A minibinder for a nucleotidyltransferase: design review

The target is a protein annotated as a nucleotidyltransferase, and the sequence used here may be a single domain of it.

Target sequence: MSKPNRDWKLLILDILESINKIERYTEGMDYELFEKAEQTKDAVVRNLEIIGEASSKIPKDIQQKYNHIPWGKIIAMRNRMIHGYFTIDYRIVWKIIKEDLPELKEQLEQTLKKEKG

The site is a mostly helical surface with an adjoining loop. The binder is a helical miniprotein of 82 residues.

Starting design: SRLERARKLLVELRELFKEEGLDFDERAREFARIKRNGDDDLEAQEKFVDFFDRSVIALMEMGIDPYDAIELFPEIVEVALQ

On the target, the site runs from a helical stretch (G72 to R80) through the loop (H83, Y85, F86, D89) into another helix (R91, I92, K95). All structures and effects described here come from computation, and none has been measured in the laboratory. Each round mutates the working design, meaning the best binder so far, and is judged against it.

1. D40→S + E46→D changes two acidic binder residues. Loop residue D40 has a salt bridge and a backbone hydrogen bond to target R91, while E46 in helix 3 pairs with target K95. The combination is predicted to be severely damaging, and no reliable binding pose emerges. Removing one charge and shortening the reach of the other may undo both salt bridges, but the effects cannot be separated.

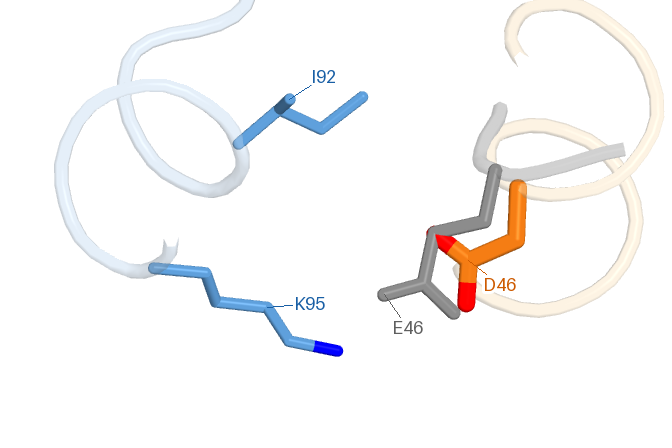
E46→D overlaid on the earlier pose, with the old side chain in gray, the new one in orange and target I92 and K95 in blue. Throughout, dashed lines are the polar contacts of just the one model drawn; the text goes by what most predictions agree on, which may be fewer bonds.

2. D53→N alters a helix 3 residue that rests against target A76 and forms a salt bridge with target R80. This is expected to hurt, and the binder's placement becomes uncertain. Asparagine is similar in size but neutral, which points to the charge as the useful feature.

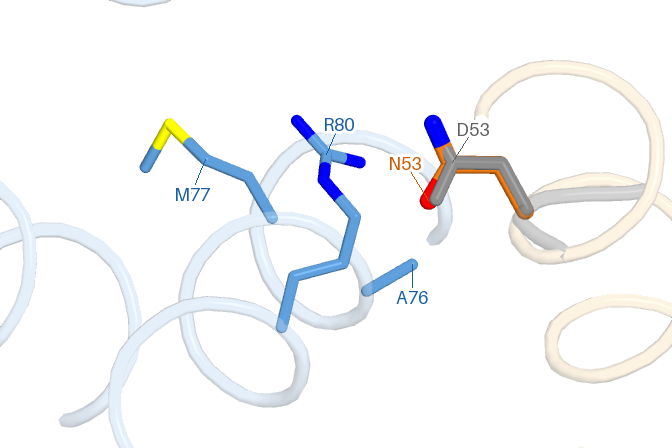
D53→N overlaid on the earlier pose, beside target A76, M77 and R80.

3. V49→M + I70→D replaces a helix 3 valine touching target R80 and I92 and a helix 4 isoleucine touching target N79 and H83. The pair is predicted to be tolerated, without clear gain, and is not kept. M49 contacts target R80 and F86, and D70 hydrogen bonds to target N79 and, through a backbone contact, H83. Binder P66 gains a backbone hydrogen bond to target N79, and binder F73 meets target Y85. A cost from either mutation, such as partly burying a charge, may offset these additions.

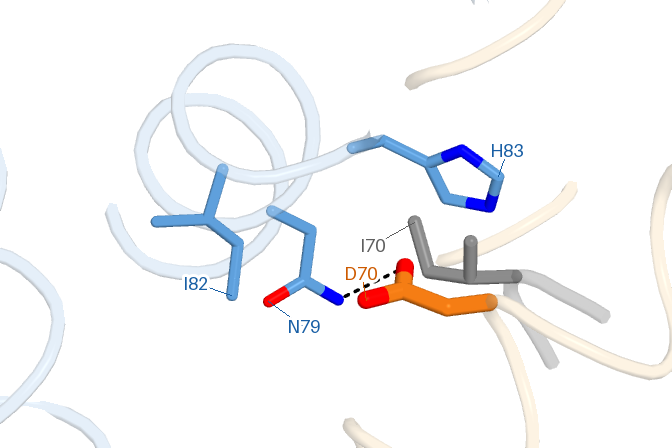
I70→D with target N79, I82 and H83.

4. F52→H swaps the helix 3 ring that lies against target R80 and F86. It is expected to hurt badly, leaving no dependable model of the complex. The smaller, more polar histidine probably makes a poor partner for a phenyl ring and the hydrocarbon stem of arginine.

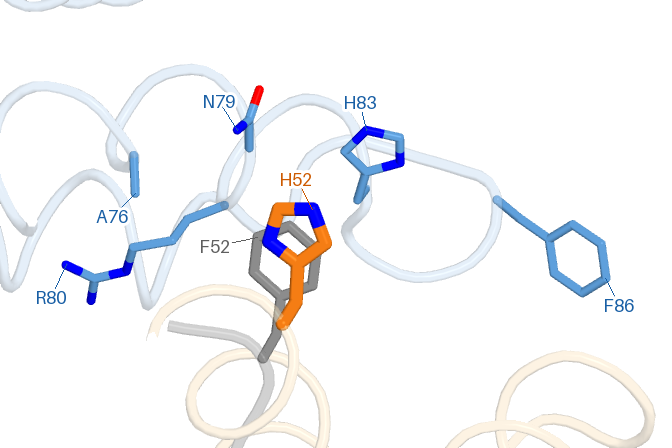
F52→H among target A76, N79, R80, H83 and F86.

5. D53→P returns to the aspartate that contacts target A76 and R80. The mutation is predicted to be highly damaging, and the binder cannot be placed with confidence. Proline cannot form the salt bridge and, lacking a backbone amide hydrogen, probably distorts helix 3 too.

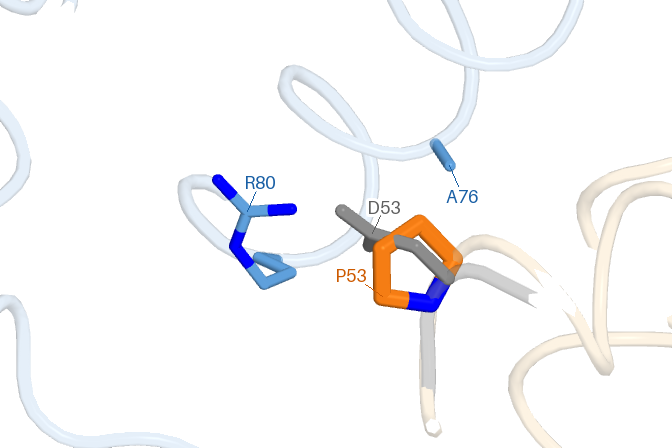
D53→P overlaid on the earlier pose, near target A76 and R80.

6. Q45→Y changes a helix 3 glutamine that only grazes target D89, R91 and I92. Tyrosine is expected to hurt greatly, and no trustworthy pose results. The rigid ring may crowd this edge of the site, though such light original contacts do not explain the size of the loss.

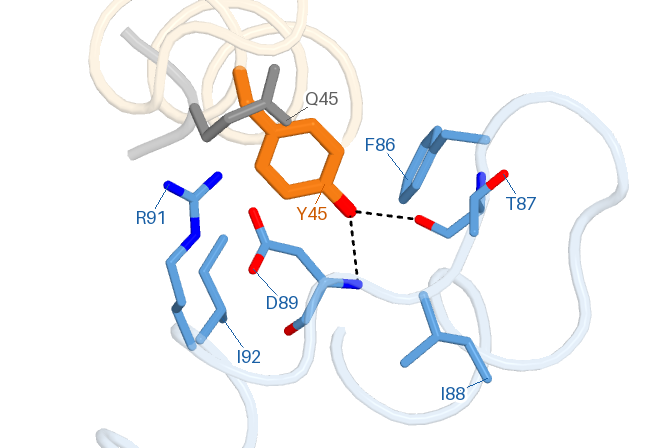
Q45→Y beside target F86, T87, I88, D89, R91 and I92.

7. I70→S replaces the helix 4 isoleucine lying against target N79 and H83. It is predicted to be strongly advantageous, and the variant becomes the working design. S70 hydrogen bonds to target N79, as does binder P66 through a backbone contact. A small hydroxyl side chain plausibly suits this polar spot and lets the helix settle. Aspartate makes similar bonds in round 3 without a net gain, perhaps because of its charge or the accompanying V49→M.

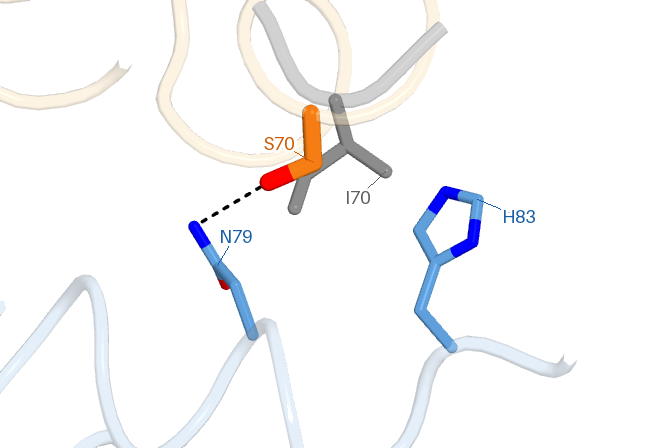
I70→S with target N79 and H83.

8. I57→S alters the helix 3 residue covering target G72 and K73. The change is predicted to be very damaging, with no convincing bound arrangement. Glycine leaves the target helix exposed, and serine is probably too small and polar to cover that patch.

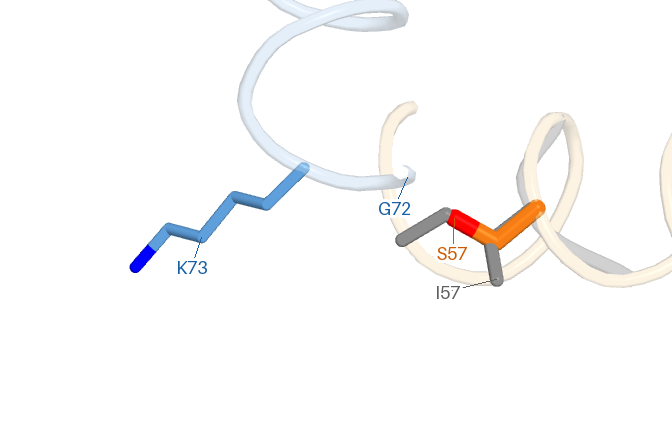
I57→S overlaid on the earlier pose, facing target G72 and K73.

9. F48→W + P66→H changes a helix 3 contact with target F86 and a helix 4 proline that touches target I75 and has a backbone hydrogen bond to N79. Together they are expected to hurt severely, and the pose is unresolved. Both replacements are larger, so either could overfill its space.

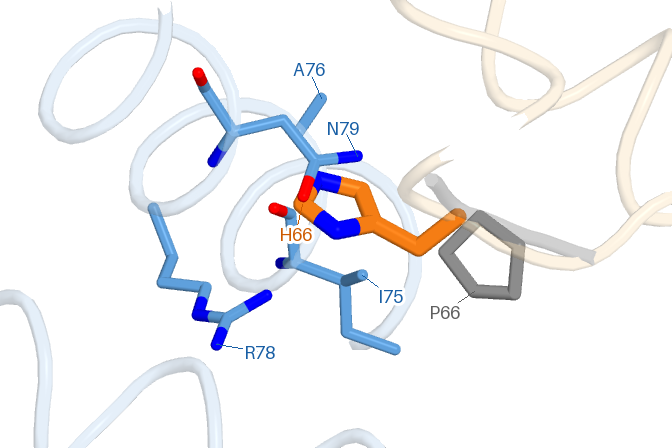
P66→H overlaid on the earlier pose, with target I75, A76, R78 and N79.

10. Y67→D replaces a helix 4 tyrosine that hydrogen bonds to target R78 in the starting design but has no stable target contact in the working design. The mutation is expected to help and is carried forward. D67 forms a salt bridge with target R78, which appears to outweigh a lost hydrogen bond between binder E71 and target H83.

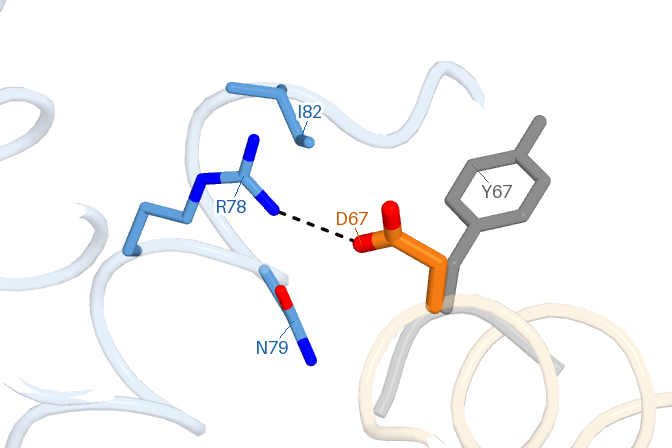
Y67→D near target R78, N79 and I82.

11. L42→P + I57→E affects two helix 3 residues, the first lying along target R91 and the second over target G72 and K73. This pairing is predicted to be severely damaging and yields no reliable complex. Proline may disturb the contact with the arginine, and glutamate, like serine, may be too polar for position 57. Neither mutation is tested alone.

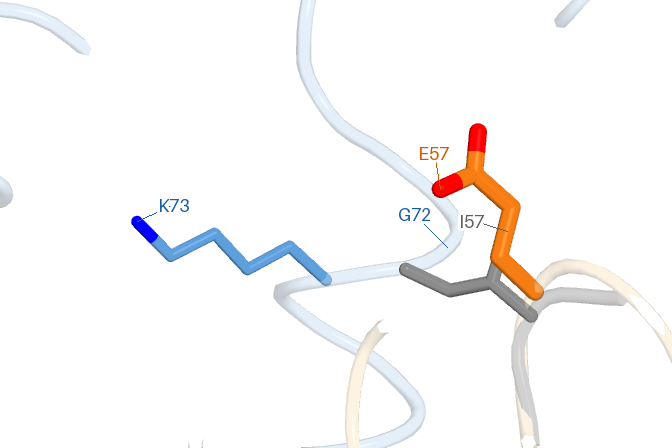
I57→E overlaid on the earlier pose, opposite target G72 and K73.

12. S55→T adds a methyl group to a helix 3 residue with no persistent target contact. It is predicted to be tolerated, making little difference, and the working design stays as it is. Threonine does not engage the target either, which probably explains the result.

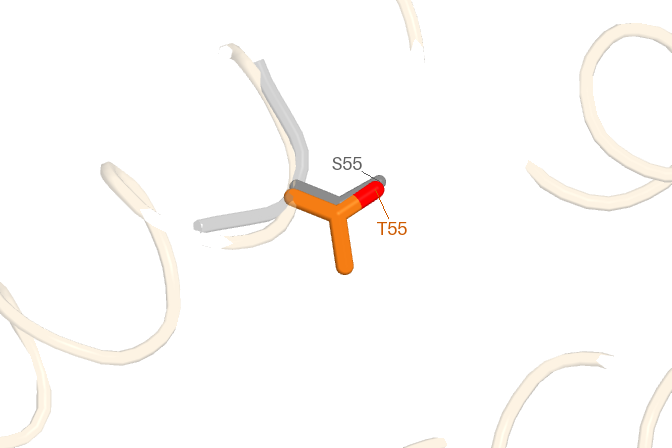
S55→T, with no target residue near enough to draw.

13. Q45→W revisits the glutamine that brushes target D89, R91 and I92. Tryptophan is expected to hurt. It only skims target T87, D89 and I92, although binder L42 gains contact with target I92 and binder D40 no longer sits near the like charge of target D89. These shifts do not explain the loss, but both rings tried suggest that aromatic bulk fits poorly here.

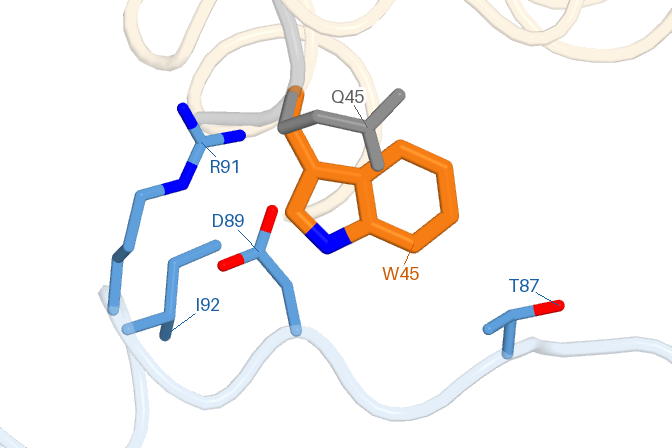
Q45→W with target T87, D89, R91 and I92.

14. D40→G + M60→G removes two binder side chains. D40 pairs with target R91 while lying near target D89, and M60 in helix 3 covers target G72 and I75. The double mutation is predicted to be damaging. G40 keeps the backbone hydrogen bond to target R91 but loses the salt bridge, and G60 makes no lasting contact. Lost contacts or added flexibility at either position could be responsible.

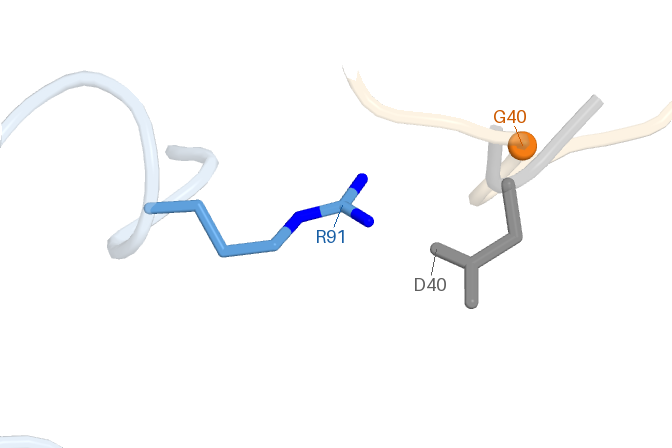
D40→G beside target R91.

15. D41→T + F48→M changes a loop residue that lightly touches target R91 and the helix 3 ring against target F86. The pair is predicted to be advantageous, and both mutations join the working design. Each new residue keeps its predecessor's contact. Binder K35 loses its contacts with target Y85, and binder D40 is no longer close to target D89. Reduced repulsion or a more adaptable methionine may contribute, but the contacts offer no clear explanation.

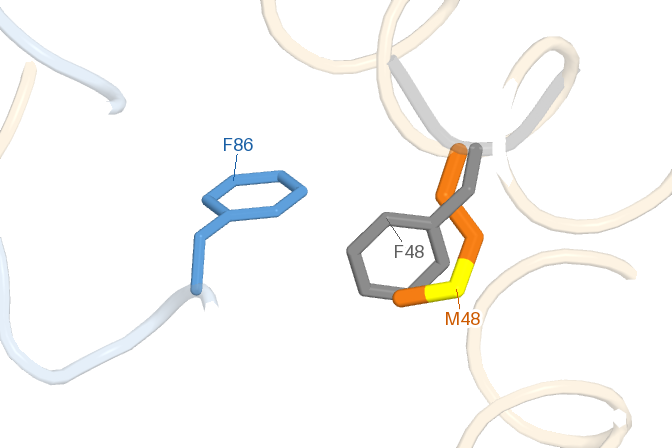
F48→M against target F86.

16. T41→K + D53→V alters the loop threonine grazing target R91 and the aspartate that touches target A76 and pairs with R80. The combination is expected to hurt. K41 still only grazes target R91, while V53 meets target K73, A76 and M77. Binder K35, V49 and F73 gain contacts, but binder M48 leaves target F86 and binder M60 leaves target G72. The missing salt bridge is a likely cause, consistent with rounds 2 and 5, although K41 may contribute.

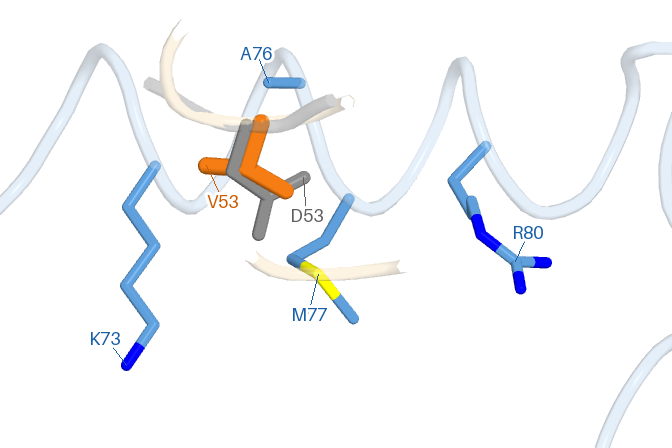
D53→V among target K73, A76, M77 and R80.

The best design overall comes from round 15 and carries D41→T + F48→M + Y67→D + I70→S. Together these mutations are predicted to be strongly advantageous over the start, and the interface is modelled with confidence.

Final design: SRLERARKLLVELRELFKEEGLDFDERAREFARIKRNGDDTLEAQEKMVDFFDRSVIALMEMGIDPDDASELFPEIVEVALQ

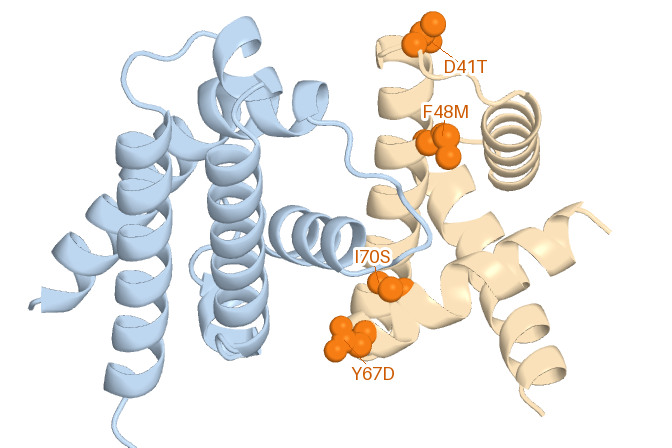
The final complex, with the target in pale blue, the binder in pale orange and side chains that differ from the start as orange spheres.

The predictions favor a binder whose helix 3 presents a nonpolar face: L42 against target R91, M48, V49 and F52 around target R80 and F86, and V56, I57 and M60 over the target stretch from G72 to A76. Binder F31, F73 and P74 add contacts with target Y85. Single mutations most clearly support a nonpolar ring at 52 and a hydrophobic side chain at 57.

They also favor acidic residues opposite the target's positive charges, with binder E46, D53 and D67 meeting target K95, R80 and R78 respectively. Binder D40 holds target R91 through a backbone hydrogen bond in the final model. At binder position 70, a small, neutral hydrogen-bonding partner for target N79 gives the largest predicted gain.

The changes to avoid, according to the predictions, are loss of the charge at binder position 53, proline within helix 3, polar replacements at 52 or 57, and large aromatic rings at 45. Caution about trimming binder residues 40, 46 and 60, or enlarging 48 and 66, rests only on paired mutations.